Interviewer: The target is a DUF6197 family protein from Streptomyces.

Target sequence: MNEKNLPDRVARDFVHDVEVYVTGMSPPPAGDPMRTVPPLVEEAHELALIRHGKEWLAWGSSGMPLTGEQIAGHVETAAQVLHADGWNPSDTAQRGIRDALVSAEILEGQRFTQDTRWVIEHILNLLIRASTGAPSAFYETWDMHPSRTVGEVYTILAAAAAYARRYGLADAAQPRA

Starting binder: PSRRLRELLEKLEADKAEYARLSGELKEFIRRGDFSDAYWLTKEDVMFAKARINKTTREIEAAEEEEAR

The predicted pose of the binder on its target:
């Protein structure tokens, strides 16, 4: 059985979880076991504070200001590309995470750029370092590892979107009291 | 120049110094043929230091434009 072609149930659950978490639908009740993303996201942020500082994702590599929604939108579009085209990070298929991020830039080049991709790549590195305990892991190597499953890929992309929304600049204020 | 512009110019000098320091460390890794995890992390730090220069440069340009009003 080809592990790179996970059952539709796993892919469908991932897309649903991403949509519930990142679209601002009602948050799950306290104690919901489907809320496993925040601890990993918090651990990744602790690593970011040590290495990059508090506001590191507020701008891209060119110094252009970025919002959390812009960054999250880019990684979510990349996840949709992988879902539609199938995840296969091999050198010949070239449908890995980076390829999907680049495809998203082509699809929506006014919103998603090299600046947003650069930030996402570092969020992914942080998440992978937090999840594995490997302090110098890089997401492209992780993506190509023979043991990698598409479910793991979708989970880390959802976590990256959550990271961006939690710690990125807000682009619209929500009414409060 | 205003206090804000003077502070940004000082910050830019600090950003450039940090970039130069990290670039020197990276060059030493290359000279030794040391492509360990430490090399790759230093390369990452160099990239972030360059991004910080770019950000501070944009802030200076914005401050100069505002003060020229």
């Amino acid at each position: 059985m080809n592990e790179k072609n996970l059952p539709d149930r796993v892919a469908r659950d991932f897309v649903h979880d991403v949509e519930v978490y990142v679209t601002g639908m009602s948050p799950p009740p306290a104690g919901d076991p489907m809320r496993t993303v925040p601890p990993l996201v918090e651990e990744a942020h602790e690593l970011a504070l040590i290495r990059h500082g508090k506001e590191w994702l507020a701008w891209g590599s060119s110094g252009m200001p970025l919002t959390g929604e812009q960054i999250a939108g880019h990684v979510e579009t990349a996840a949709q590309v992988l879902h539609a085209d199938g995840w296969n990070p091999s050198d010949t298929a070239q449908r890995g995470i980076r390829d999907a991020l680049v495809s998203a830039e082509i699809l929506e080049g006014q919103r998603f750029t090299q600046d947003t991709r650069w930030v996402i790549e570092h969020i992914l590195n942080l998440l992978i370092r937090a999840s594995t305990g490997a302090p110098s892991a890089f997401y492209e190597t992780w993506d190509m590892h023979p043991s990698r499953t598409v479910g793991e890929v979708y989970t880390i992309l959802a976590a990256a979107a959550a990271y961006a929304r939690r710690y990125g600049l807000a682009d619209a204020a929500q009414p409060r009291a | 120049p205003s206090r804000r512009l003077r502070e940004l110019l000082e910050k830019l000098e600090a950003d450039k110094a940090e970039y130069a320091r990290l670039s020197g460390e990276l060059k030493e890794f290359i000279r030794r043929g040391d492509f360990s995890d430490a090399y790759w992390l230093t390369k990452e730090d160099v990239m972030f230091a360059k991004a910080r220069i770019n950000k501070t440069t944009r802030e200076i340009e914005a401050a100069e434009e505002e003060e020229a009003r």

Designer: Every structure here, and every gain, loss or tie, is computed rather than measured.

Interviewer: Does binding rise after the binder edits L41M+E44Q?

Designer: No, it is predicted to fall. Binder E44 forms salt bridges with the target's R51 and R129. Neutral Q44 keeps a hydrogen bond to target H122 but loses those bridges. M41 still touches target R51 and S136, though without leucine's backbone hydrogen bond to R51. The lost charge is a likely cause, but the edits aren't separated.

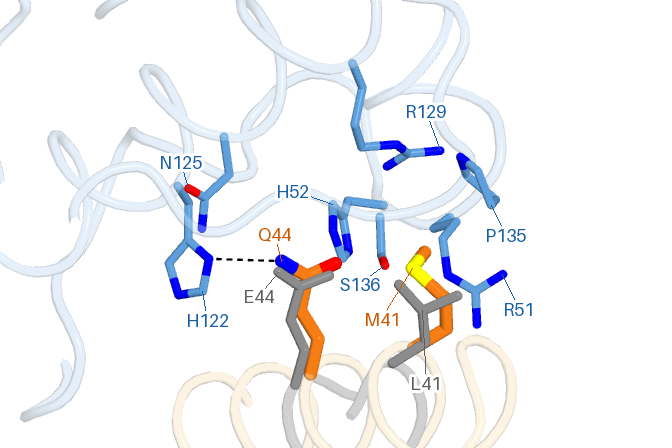
L41M+E44Q near target R51, H122, R129 and S136, with old side chains gray, new ones orange and target residues blue. Here and below, any dashes link polar atoms that lie close in one sampled model; some don't hold up in repeat predictions, and the text doesn't count them.

Interviewer: What happens to binding if we go with L41S+K55Y?

Designer: Predicted binding gets weaker. Little S41 keeps the backbone hydrogen bond but gives up leucine's packing against target R51 and S136. Y55 lies against target W59, as lysine does, and also reaches G63. That added contact may not make up for the loss at 41.

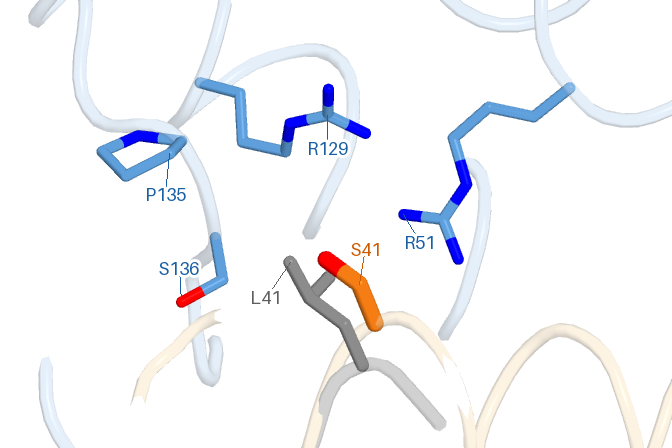
L41S beside target R51 and S136.

Interviewer: How would E44Q+N54Q change the interaction with the target?

Designer: It is expected to weaken it sharply. The variant can't be placed reliably on the target, so its contacts are unknown. The edits remove the charge facing target R51 and R129 and lengthen binder N54, which hydrogen-bonds to the backbone of target S61. Disturbing both sites together may be too much.

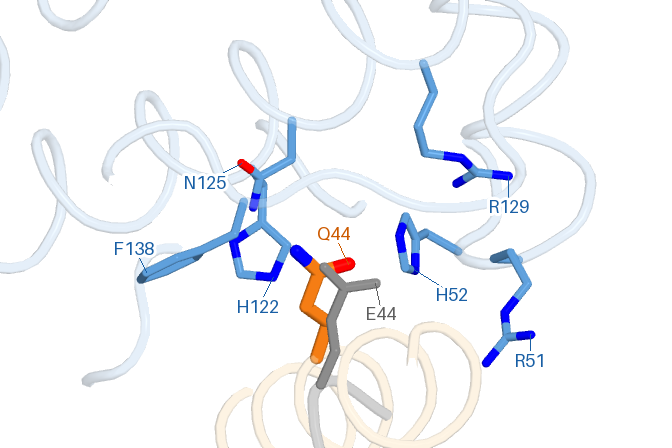
E44Q with target R51, H122 and R129.

Interviewer: How should N54M+K55A rank against the running best?

Designer: About level in predicted binding, so we keep the starting design. M54 loses the hydrogen bond to target S61 but stays against S62, and even short A55 touches target W59. Neither that hydrogen bond nor lysine's charge appears essential.

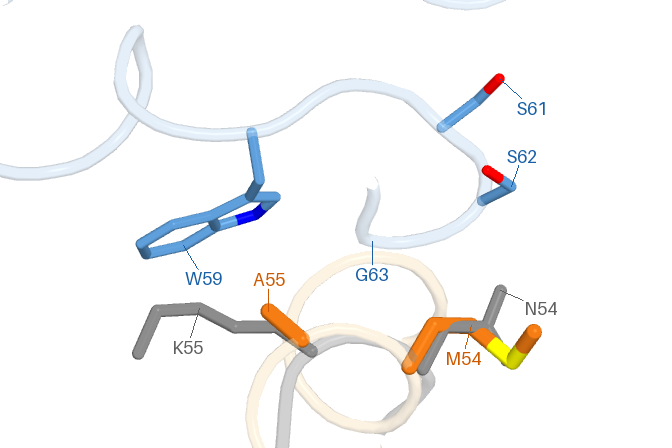
N54M+K55A beside target W59, S61 and S62.

Interviewer: Will D37N+F48L let the binder engage the target more strongly?

Designer: No, less strongly, by the prediction. N37 preserves aspartate's hydrogen bond to target S136. Binder F48 nestles among the target's H52, W56, W118 and H122, and the smaller leucine no longer reaches W56. Binder E44 also loses its hydrogen bond to H122. A flat ring probably fills this aromatic pocket better.

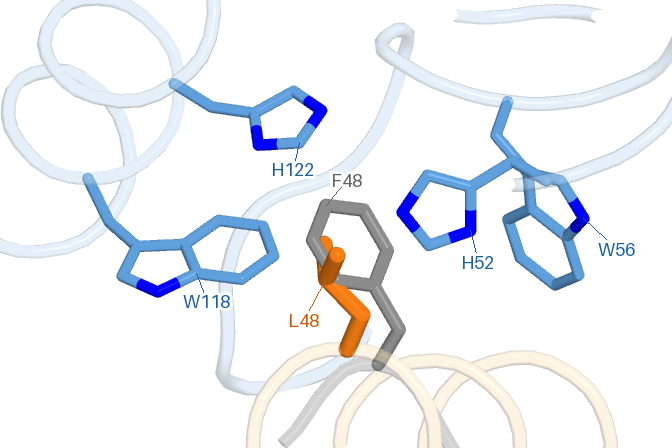
F48L among target H52, W56, W118 and H122.

Interviewer: Can M47E+I53V out-bind the running best?

Designer: Yes, it is predicted to, and it becomes the running best. Binder M47 only grazes target W118, whereas E47 hydrogen-bonds to target H122. Position 53 has no lasting target contact with either side chain. The new polar contact is the likelier explanation, though V53 could contribute indirectly.

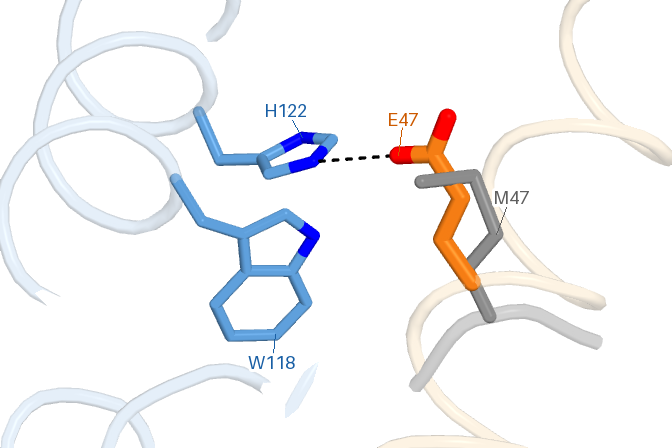
M47E next to target W118 and H122.

Interviewer: Does binding rise after L41I+F48I?

Designer: No, the modelled binding falls. In the running best, binder L41 touches target S136 and F138, while I41 keeps only S136. I48, like leucine earlier, loses target W56. New hydrogen bonds, from binder E44 to target N125 and from binder R52 to the backbone of target H52, apparently don't offset the poorer packing.

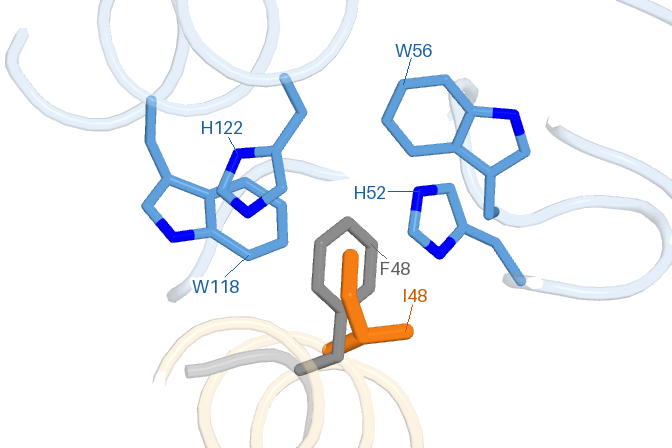
F48I among target H52, W56, W118 and H122.

Interviewer: What happens to binding with L26V+E65A?

Designer: It is predicted to improve, and both edits carry forward. Position 26 is in the binder's first helix and 65 in its second. Neither holds a steady contact with the target before or after, so the contacts don't explain the gain.

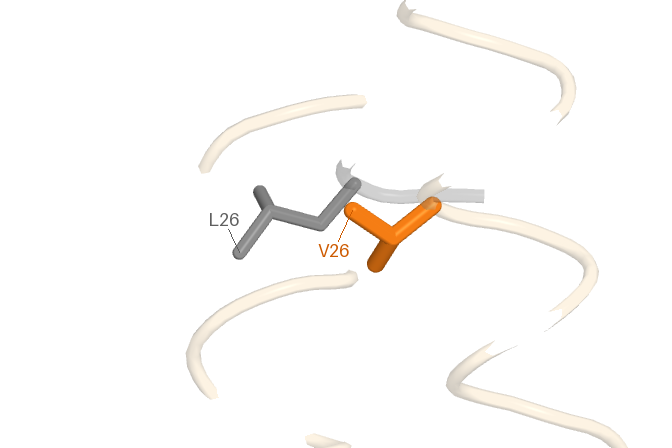
L26V, with no target residue close enough to draw.

Interviewer: How would D37Y+L41W change the interaction?

Designer: It would weaken it, according to the prediction. Y37 still touches target S136 but loses aspartate's hydrogen bond. W41 keeps the backbone bond to target R51, and trades contact with S136 for R51 and P135. The lost hydrogen bond or the added bulk beside this loop could be responsible.

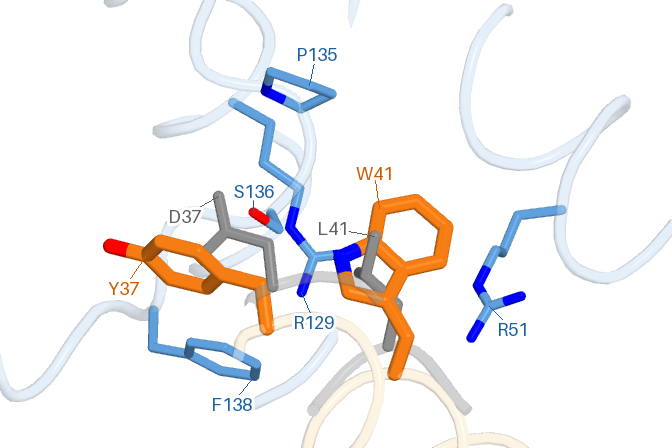
D37Y+L41W near target R51, P135 and S136.

Interviewer: Where should L41E+N54M rank against the running best?

Designer: Roughly level in the prediction, so it isn't adopted. E41 retains the backbone hydrogen bond and rests against target R51 instead of S136, while M54 again drops the bond to target S61. Binder D37 picks up target P135, and binder W40 picks up S136. Position 41 evidently needn't be hydrophobic, at least in this pairing.

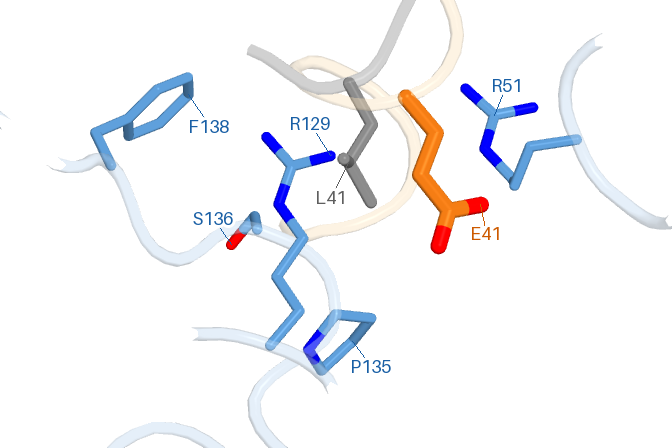
L41E near target R51 and S136.

Interviewer: Will E44S+D45E let the binder engage more strongly?

Designer: No, far less strongly in the model. S44 still hydrogen-bonds to target H122, but loses the salt bridges to R51 and R129 and the packing against H52 and H122. E45 keeps aspartate's salt bridge to R51, while binder L41 loses its backbone bond to that arginine. An acid at 45 seems no substitute for one at 44.

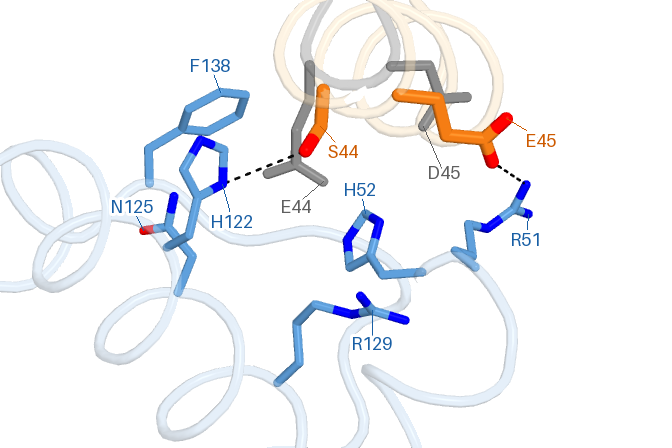
E44S+D45E facing target R51, H122 and R129.

Interviewer: Can E47N+K55V out-bind the running best?

Designer: No, it is predicted to fall far short. By now binder E47 hydrogen-bonds to both target W118 and H122, whereas the shorter N47 merely brushes W118. V55 still touches target W59, which binder A51 now reaches too. Since alanine at 55 was tolerated in another pair, I suspect the lost bonds at 47, though valine's poor fit in helices may add to the cost.

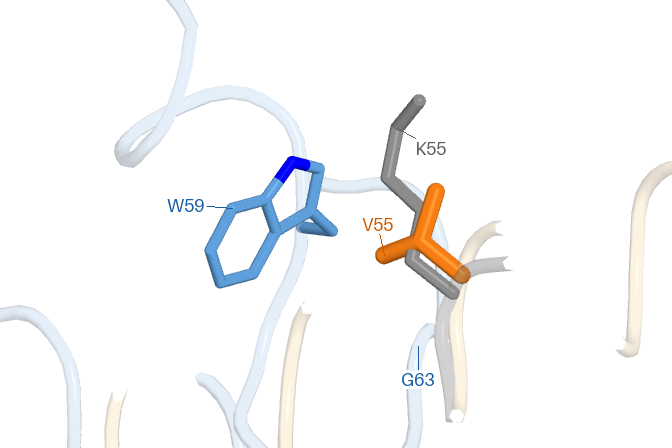
K55V beside target W59 and G63.

Interviewer: Does binding rise after S23T+D45N?

Designer: Yes, the computed binding rises, making this the running best. N45 replaces the salt bridge to target R51 with a hydrogen bond. Position 23, in the first helix, has no stable target contact either way. Binder D37 gains contact with target P135, and binder E44 a hydrogen bond to target H52. The charge at 45 looks dispensable, perhaps because E44 already pairs with R51, but neither edit can take sole credit.

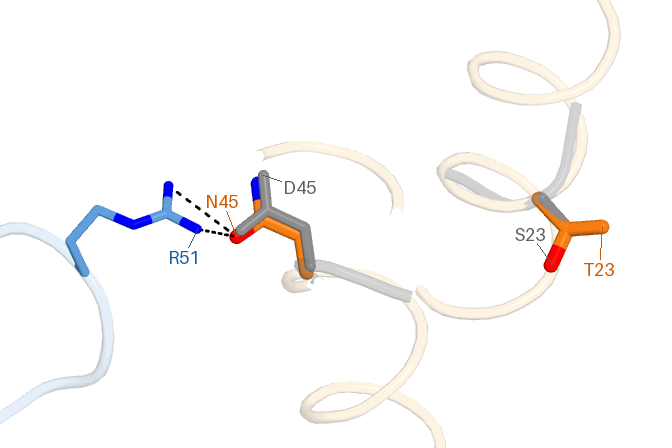
S23T+D45N, shown with target R51.

Interviewer: What happens to binding if we go with L41W+A51V?

Designer: Predicted binding gets much weaker. W41 leaves target S136 for P135, hydrogen-bonding to its backbone. V51 touches target S61 and W118 just as alanine does, but binder R52 loses contact with target W59. The contacts don't readily explain so large a drop. Branched valine may crowd a snug site, though tryptophan at 41 was also in an earlier setback.

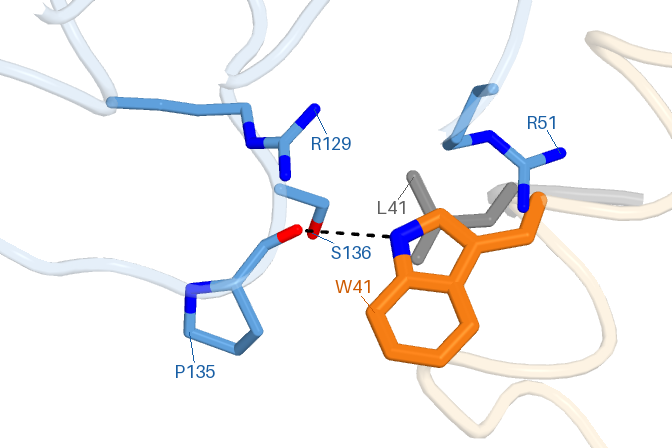
L41W near target R51, P135 and S136.

Interviewer: How would E47Q+A51D change the interaction?

Designer: It is expected to weaken it greatly, and no dependable bound arrangement emerges. Q47 removes the charge from the side chain that bonds to target W118 and H122. D51 puts a larger, charged group where alanine fits against target S61 and W118. Either could be costly.

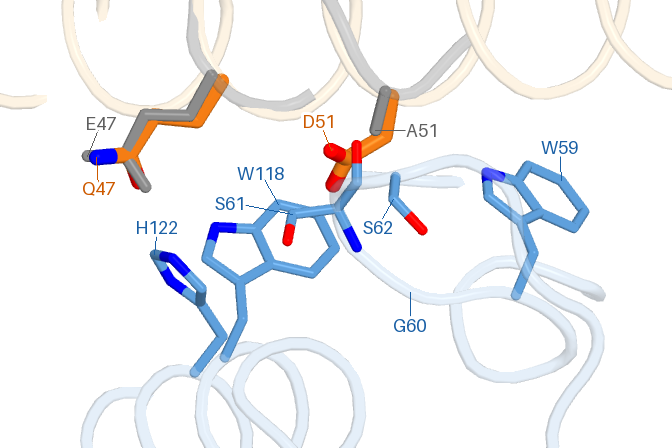
E47Q+A51D laid onto the earlier design's pose, near target S61, W118 and H122.

Interviewer: Which design is best overall?

Designer: The one combining M47E+I53V, L26V+E65A and S23T+D45N. It is predicted to bind far better than the start, with a confidently modelled interface.

Final binder: PSRRLRELLEKLEADKAEYARLTGEVKEFIRRGDFSDAYWLTKENVEFAKARVNKTTREIEAAEAEEAR

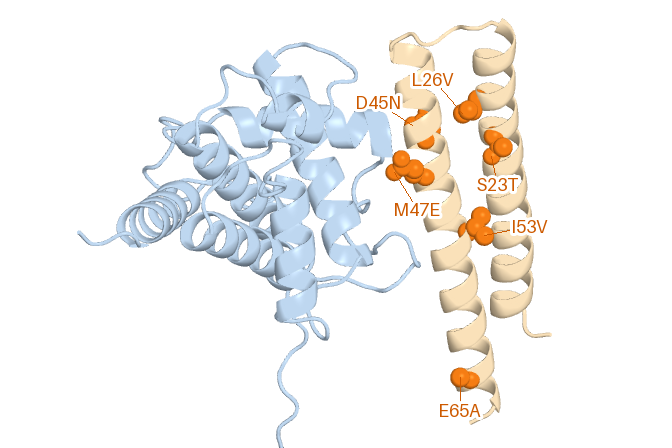
The final complex, with the target pale blue, the binder pale orange and the side chains that differ from the start as orange spheres.

Interviewer: What does this target want from a binder?

Designer: The predictions favor one helix carrying the interface, though paired edits make each position's role an inference. At its center they favor E44 for the target's R51 and R129, E47 for W118 and H122, an aromatic F48 reaching W56, and a small A51 against S61 and W118. Neutral N45 is enough to hydrogen-bond to target R51.

At one end, binder D37 hydrogen-bonds to target S136, W40 lies against F138, and L41 meets R51 and S136, with glutamate also tolerated at 41. At the other, binder R52 and K55 touch target W59, while N54 and R58 hydrogen-bond to the loop at S61 and S62. Methionine at 54 and alanine at 55 appear acceptable.

The predictions argue against removing the acid at 44 or 47, swapping the ring at 48 for an aliphatic side chain, enlarging 51, or putting tryptophan at 41.